Interviewer: The target is muconolactone Delta-isomerase from Actinomycetes: MLFIARMTVEFSESLSPEEIREYQQREKAYSAALQEKGIMKAIWRVAGQYSNYSIYNVRDHDHLHEIMTGFPMFQYMDIKIEPLSRHPNALHYYFQE

The starting antibody Fv, numbered sequentially along each chain, is: VH: EVQLVESGGGLVQPKGSLKLSCATSGFDFSNSIMHWVRQAPGKDLEWVARIERKSNNYATYYAASVKDRITISRDDSQSMLYLEMNSLRSEDTAMYYCVRFGKNEEGTPEYFWGQGTTLTVSS VL: EIQMTQTTSSLSASLGDRVTISCRASQDIKKRLNWYQQQPDGAVKLLIYYASYLQSGVPSRFSGSGSGTDYSLTITNLEQEDIATYFCQQYDSDVYTFGGGTKLEIK

Folding the sequences together gives this model.
């Protein structure tokens, strides 16, 4: 099942610069693992904002929830999710499966 | 370009009421924690209130000096911040600033201050 | 609420001098302290965050130090543009508080 997420990050003022860097490093590793597993199919920076659009291929809604809540930065994120389906004008499948 | 423009200040009698507004543009207001800070003439800065973004249920926090007399609110669709003040006292006479105490994607502070609007409580 | 005390309300110094402005918190604030510069026209600029980190675009002659309850701002090679009032501010609690400010004047 395909979903698109828009994720926006706002860290708490109380976090130290070192704590922020630790979160960012863990987030990078988590994101890389999802891409290697074929779960995160794409990720793009929203230009000029601490936001991304990312595309997920998950088994079901419970799997999607597990992936979203597993982000190290989850507590500092606003996440908006929309389900996706195949478009009839698609020339080919962009992802394996 | 970032802009924070306060308005609604003026001369008010003791025990009166006033609502301050802050019009914002040039940043992601709906995902920002917003603040009011004031400064009485010749005095120190005083933090007044803050309001959380929607994802934290718009939770509000107030300085003890203004608690129960002041309400902070926001309208994300219009990118507006408000401060409603009741039972005004002479000590509320100050310049009032709309402020964003935020961070950029590198985790470095990205703070925006308005120019301020003056509230004067007459005797 | 956490009280922030700047015991020196005004300070006079000469161009090129080194000055230190002190700030004391009523409790441990875990380095969650900012330093601001307020120009005579009222404009407020962040100088130092988390006690010792220099904000982007601020000259390296500004520095911050301290931990626990005791913090300081140091300005070296004092310049004419440094005529301002300097405030400390804590953000360790849900309620932020500022110091009383230290006005810096050039002789």
């Amino acid at each position: 099942m395909l979903f698109i997420a828009r994720m926006t990050v706002e860290f708490s003022e109380s976090l130290s610069p070192e704590e922020i860097r630790e979160y960012q490093q863990r987030e990078k590793a988590y994101s890389a693992a999802l891409q290697e597993k074929g779960i995160m199919k794409a990720i793009w920076r929203v230009a000029g904002q601490y936001s991304n659009y990312s595309i997920y291929n998950v088994r079901d809604h419970d799997h999607l929830h597990e992936i979203m809540t597993g982000f190290p930065m989850f507590q500092y994120m606003d996440i908006k999710i929309e389900p996706l389906s195949r478009h009839p004008n698609a020339l080919h499948y962009y992802f394996q499966e | 370009e970032v802009q924070l423009v306060e308005s609604g200040g003026g001369l008010v009698q003791p025990k009166g009421s006033l609502k301050l507004s802050c019009a914002t543009s040039g940043f992601d207001f709906s995902n920002s924690i917003m603040h009011w800070v004031r400064q009485a003439p010749g005095k120190d800065l005083e933090w007044v209130a803050r309001i959380e973004r929607k994802s934290n249920n718009y939770a509000t926090y107030y300085a003890a000096s203004v608690k129960d007399r002041i309400t902070i609110s926001r309208d994300d669709s219009q990118s507006m911040l408000y401060l409603e003040m009741n039972s005004l006292r002479s000590e509320d006479t100050a310049m009032y600033y709309c402020v964003r105490f935020g961070k950029n994607e590198e985790g470095t502070p990205e703070y925006f201050w308005g120019q301020g609007t003056t509230l004067t409580v007459s005797s | 609420e956490i009280q922030m005390t700047q015991t020196t309300s005004s300070l006079s110094a000469s161009l090129g001098d080194r000055v230190t402005i002190s700030c004391r918190a009523s409790q441990d604030i875990k380095k969650r302290l900012n330093w601001y510069q307020q120009q005579p026209d009222g404009a407020v600029k962040l100088l130092i965050y988390y006690a010792s980190y220099l904000q982007s675009g601020v000259p390296s002659r500004f520095s911050g130090s301290g931990s626990g309850t005791d913090y300081s701002l140091t300005i070296t090679n004092l310049e004419q543009e440094d005529i301002a009032t300097y405030f400390c501010q804590q953000y360790d609690s849900d309620v932020y508080t500022f110091g009383g400010g230290t006005k810096l004047e050039i002789k």

Designer: All structures and binding effects discussed here come from a prediction model, not from laboratory measurement.

Interviewer: Is the light-chain R32F variant predicted to bind the target weaker than the starting sequence, or stronger?

Designer: Much weaker, most likely. In CDR-L1, R32 lies against target S14 and hydrogen-bonds to its backbone. Phenylalanine cannot donate that bond, which may be why the variant has no reliable binding pose.

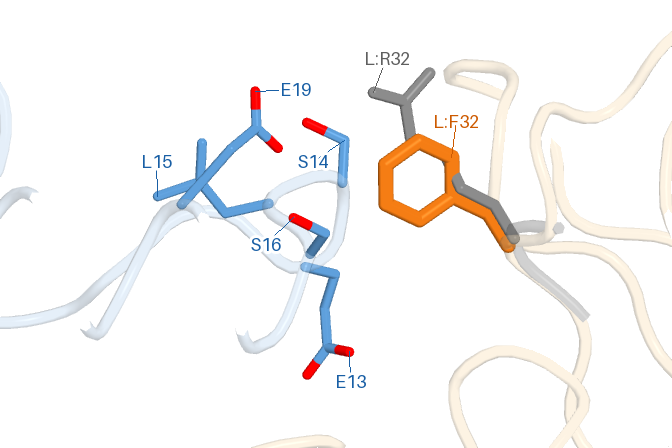
Light-chain R32F, overlaid on the earlier pose near target S14 and S16, with the old side chain gray, the new one orange and target residues blue. The close-ups each come from a single predicted structure, whose polar contacts are dashed; some don't hold up in repeat predictions, and the text doesn't count them.

Interviewer: If we make light-chain Y50Q, do we lose predicted affinity?

Designer: Yes, predicted affinity falls sharply. This CDR-L2 tyrosine rests against target S16 and P17, whereas with glutamine the placement of the antibody is uncertain. Aromatic rings stack well on proline, and a flexible amide is probably a poor substitute.

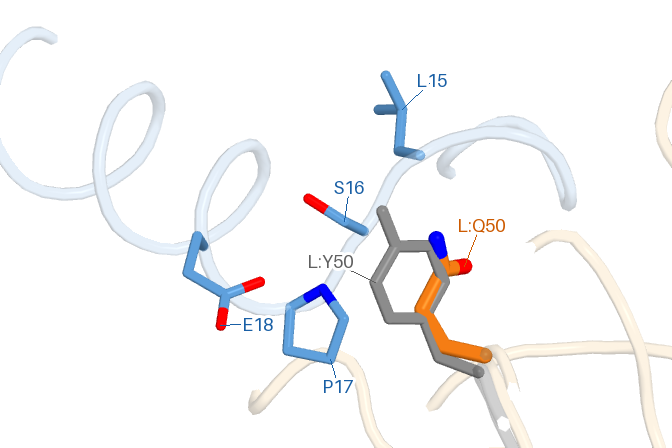
Light-chain Y50Q beside target S16 and P17.

Interviewer: Is light-chain Y53N expected to bind less well than the parent sequence?

Designer: Yes, weaker binding is expected. Y53, also in CDR-L2, touches target P17 and hydrogen-bonds to target E18. No dependable pose emerges with asparagine, which may be too short and polar to cover the proline.

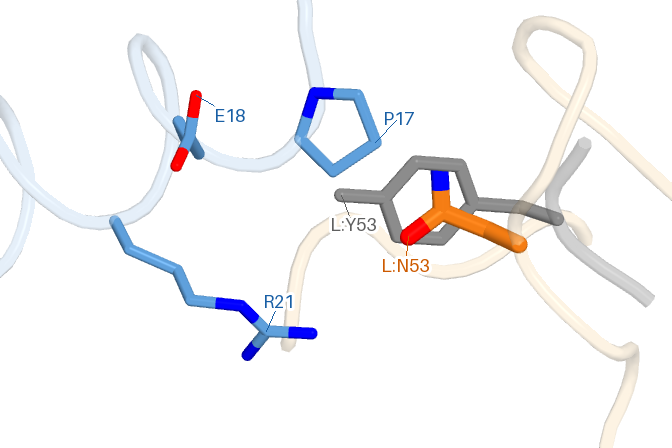
Light-chain Y53N near target P17 and E18.

Interviewer: Is heavy-chain G107F predicted to bind weaker or stronger?

Designer: Weaker, most likely. This CDR-H3 glycine only grazes target I20 and Q24, and the phenylalanine variant cannot be placed with confidence. The ring may crowd the site, or the loop may need glycine's backbone freedom.

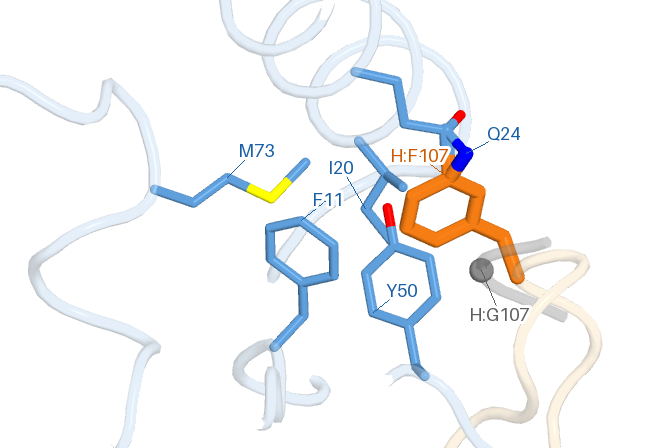
Heavy-chain G107F near target I20 and Q24.

Interviewer: Does heavy-chain N31S cost us modelled affinity?

Designer: No, we are predicted to gain it. In CDR-H1, asparagine contacts target T8; serine keeps that contact and adds a hydrogen bond to target D78. Heavy-chain K103 also gains hydrogen bonds to the backbone of target F11 and E13, and heavy-chain N104 meets target Y50. The smaller residue may let the loops settle closer. This becomes the parent sequence.

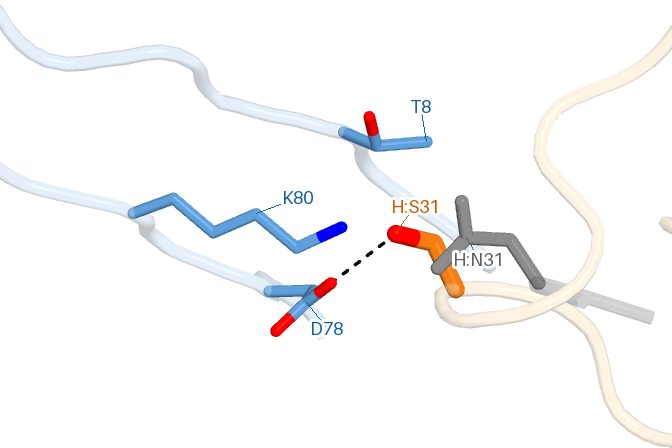
Heavy-chain N31S with target T8 and D78.

Interviewer: Would heavy-chain Y111L be expected to bind less well?

Designer: Yes, weaker binding is expected. The CDR-H3 tyrosine touches and hydrogen-bonds to target E13, while leucine makes no lasting contact. Heavy-chain H35 picks up a bond to that glutamate, but heavy-chain K103 loses its salt bridge to it and its backbone bond to target F11. The rearrangement apparently does not compensate.

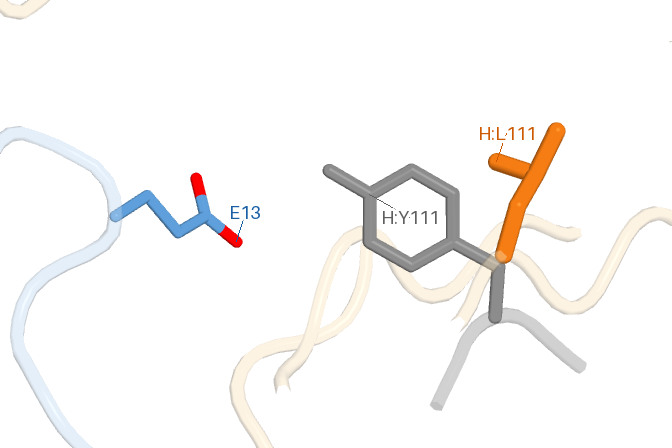
Heavy-chain Y111L beside target E13.

Interviewer: Is heavy-chain G107D modelled as a weaker or a stronger binder?

Designer: Far weaker, most likely. Glycine skims target F11, I20 and Q24, and with aspartate no trustworthy pose appears. Aspartate adds bulk and restricts the backbone, and its charge may be unwelcome beside those hydrophobic residues.

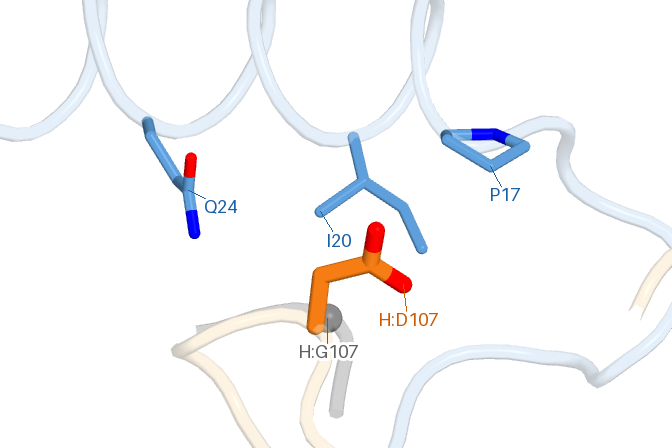
Heavy-chain G107D near target I20 and Q24.

Interviewer: If we make heavy-chain S30G, do we lose computed affinity?

Designer: No, predicted affinity is kept. The CDR-H1 serine hydrogen-bonds to target K80, while glycine merely brushes target D78, so that bond seems to contribute little. The parent sequence keeps S30.

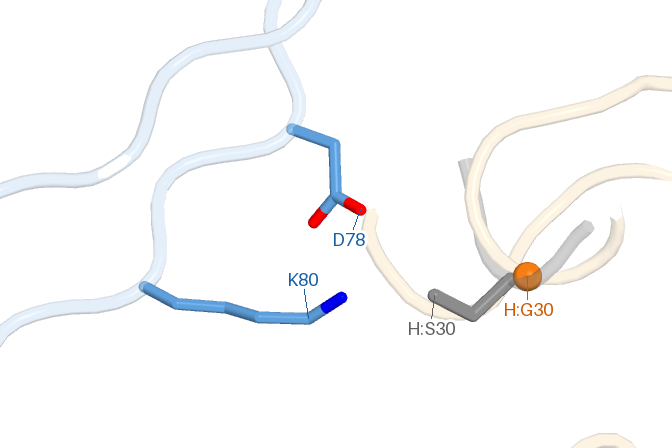
Heavy-chain S30G near target D78 and K80.

Interviewer: Would one anticipate poorer predicted binding from heavy-chain K103Y?

Designer: No; better binding is predicted. The CDR-H3 lysine contacts target F11, E13 and I20, with backbone hydrogen bonds and a salt bridge to E13. Tyrosine instead nestles against target F11, I20 and Y50 and bonds to the backbone of target S12, suggesting that this hydrophobic patch suits a ring.

The pose shifts too. Heavy-chain D28, S31 and R53 gain contacts with target Q49, E10 and F11, respectively. Losses include the heavy-chain S31 bond to target D78 and the heavy-chain R100 salt bridge to target E10, so the gain may not be purely local. We carry K103Y forward.

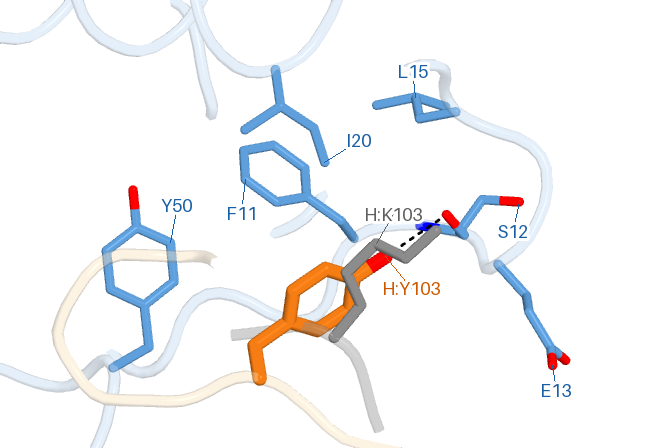
Heavy-chain K103Y among target F11, S12, E13, I20 and Y50.

Interviewer: Is light-chain Y53M predicted to bind weaker than the parent sequence, or stronger?

Designer: Probably neither; roughly equal. Methionine keeps the contact with target P17 but drops the hydrogen bond to target E18. Taken with the asparagine result, this suggests that covering the proline matters more than that bond. Tyrosine stays.

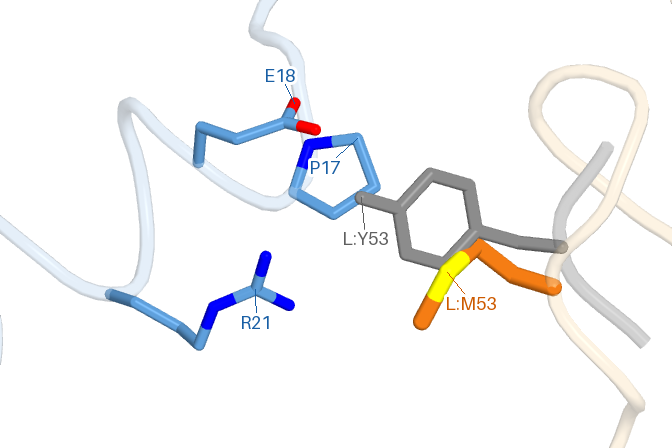
Light-chain Y53M near target P17 and E18.

Interviewer: Do we give up predicted affinity with heavy-chain F101L?

Designer: Yes, modelled affinity falls steeply. Both residues touch target E13 from CDR-H3, so the direct contact does not explain it. Heavy-chain R53 gains a salt bridge to target E10, but heavy-chain S31 leaves that residue, and heavy-chain Y103 loses target F11 and S12. The phenylalanine may brace the loop.

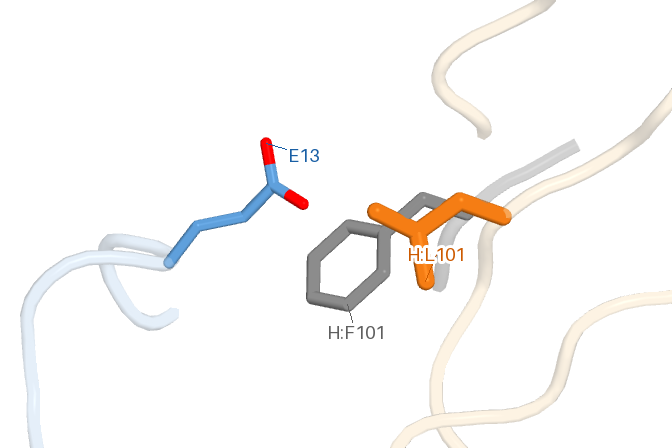
Heavy-chain F101L beside target E13.

Interviewer: Is heavy-chain R53Y expected to bind less well?

Designer: No; better binding is expected. In CDR-H2, arginine and tyrosine both lie against target E10 and hydrogen-bond to the backbone of target F11. The new contact is a hydrogen bond from heavy-chain S31 to target E10. Perhaps the stiffer ring steadies this region. R53Y joins the parent sequence.

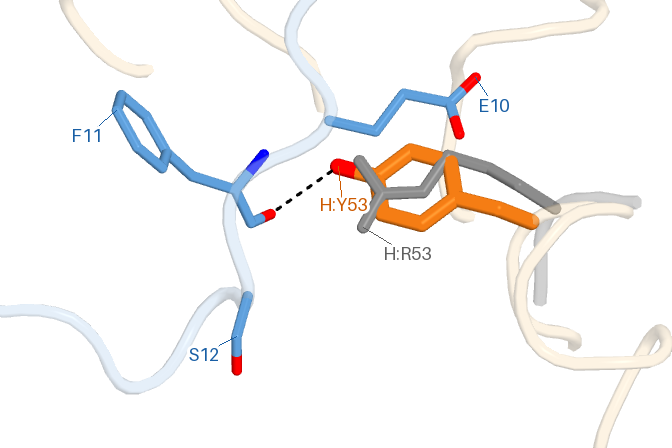
Heavy-chain R53Y with target E10 and F11.

Interviewer: Would heavy-chain K54R be predicted to bind weaker or stronger?

Designer: Probably about the same. The CDR-H2 lysine has no persistent target contact. Arginine forms a salt bridge with target D78 but also approaches the positive target K80, and the two effects may cancel. We keep lysine.

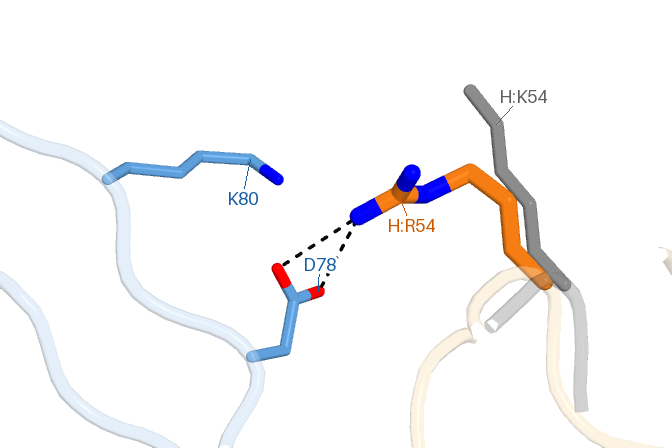
Heavy-chain K54R near target D78 and K80.

Interviewer: If we make heavy-chain Y111A, does computed affinity drop?

Designer: Yes, the predicted drop is large. Alanine cannot replace the hydrogen bond to target E13. Heavy-chain S31 also loses target E10, and light-chain Y53 rests less against target E18. As with leucine, removing this tyrosine seems to unsettle the wider interface.

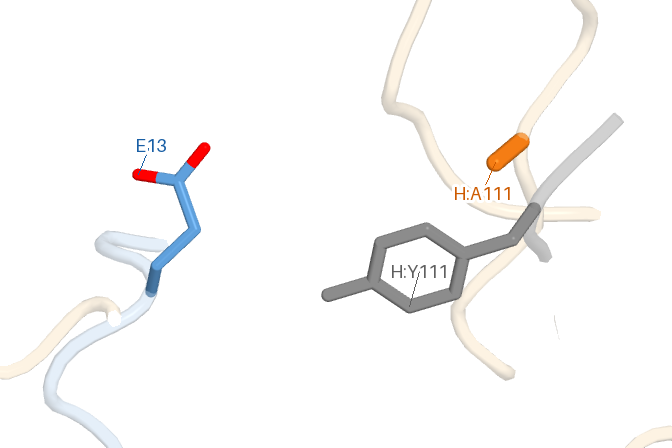
Heavy-chain Y111A beside target E13.

Interviewer: Would heavy-chain S31T be expected to bind less well?

Designer: Yes, weaker binding is predicted. Serine touches and hydrogen-bonds to target E10, whereas threonine contacts target T8 instead, as the original asparagine does. Its extra methyl may keep the hydroxyl from reaching the glutamate.

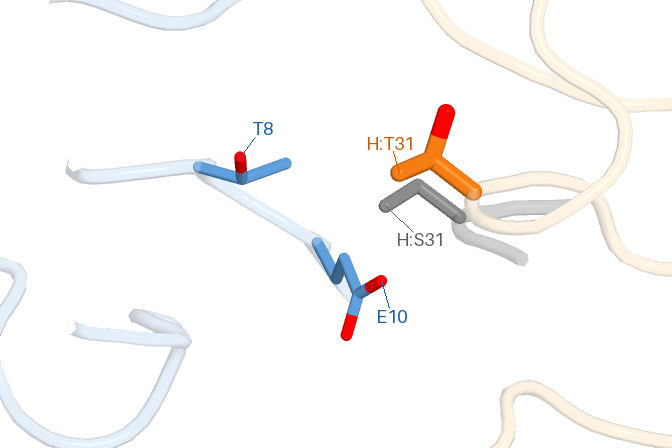
Heavy-chain S31T with target T8 and E10.

Interviewer: Is heavy-chain G107I predicted to bind weaker than the parent sequence, or stronger?

Designer: Much weaker, most likely. Isoleucine presses against target Q24 and Y50, which glycine hardly reaches. But heavy-chain Y103 loses target S12 and Y50, and heavy-chain E105 loses its backbone hydrogen bond to target R45. The added side chain appears to displace more useful contacts.

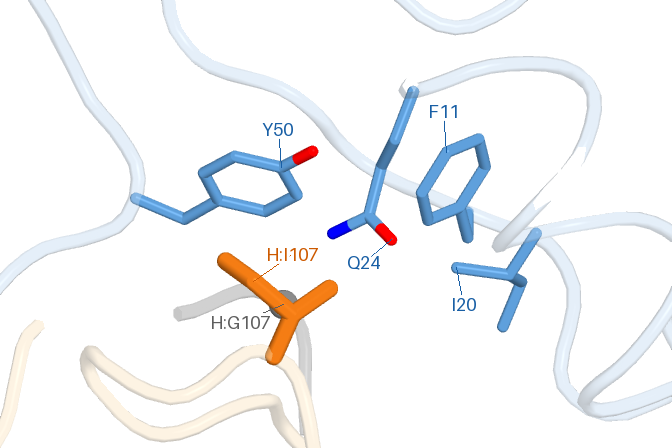
Heavy-chain G107I near target Q24 and Y50.

Interviewer: Which design comes out best?

Designer: Heavy-chain N31S/R53Y/K103Y, with a confidently modelled interface and far better predicted binding than the start: VH: EVQLVESGGGLVQPKGSLKLSCATSGFDFSSSIMHWVRQAPGKDLEWVARIEYKSNNYATYYAASVKDRITISRDDSQSMLYLEMNSLRSEDTAMYYCVRFGYNEEGTPEYFWGQGTTLTVSS VL: EIQMTQTTSSLSASLGDRVTISCRASQDIKKRLNWYQQQPDGAVKLLIYYASYLQSGVPSRFSGSGSGTDYSLTITNLEQEDIATYFCQQYDSDVYTFGGGTKLEIK

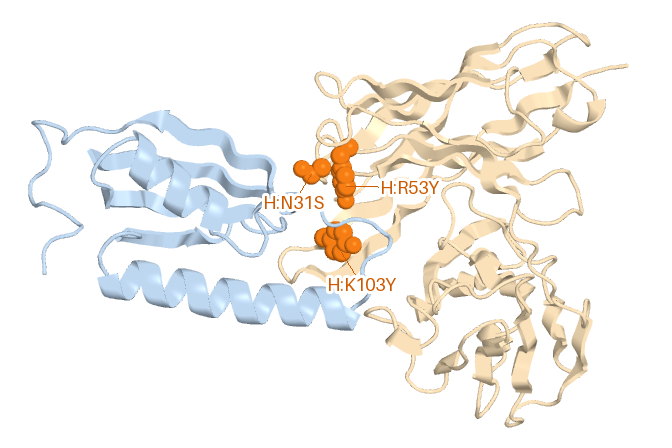
The final complex, with the target pale blue, the binder pale orange and the mutated side chains as orange spheres.

Interviewer: What does this target want from a binder?

Designer: The predictions favor aromatic side chains and well-placed hydrogen bonds along target E10 to P17. In the heavy chain, that means a small serine at 31 and tyrosine at 53 around target E10, tyrosine at 103 against target F11, I20 and Y50, and F101 and Y111 at target E13. In the light chain, they favor R32 bonding to the backbone of target S14, Y50 over target P17, and a long, largely nonpolar residue such as tyrosine or methionine at 53.

They argue against shrinking the CDR-H3 aromatics, putting polar amides against target P17, or replacing heavy-chain G107, where aromatic, charged and branched side chains all lower predicted binding. Changes at heavy-chain 30 and 54, near target D78 and K80, appear to offer little.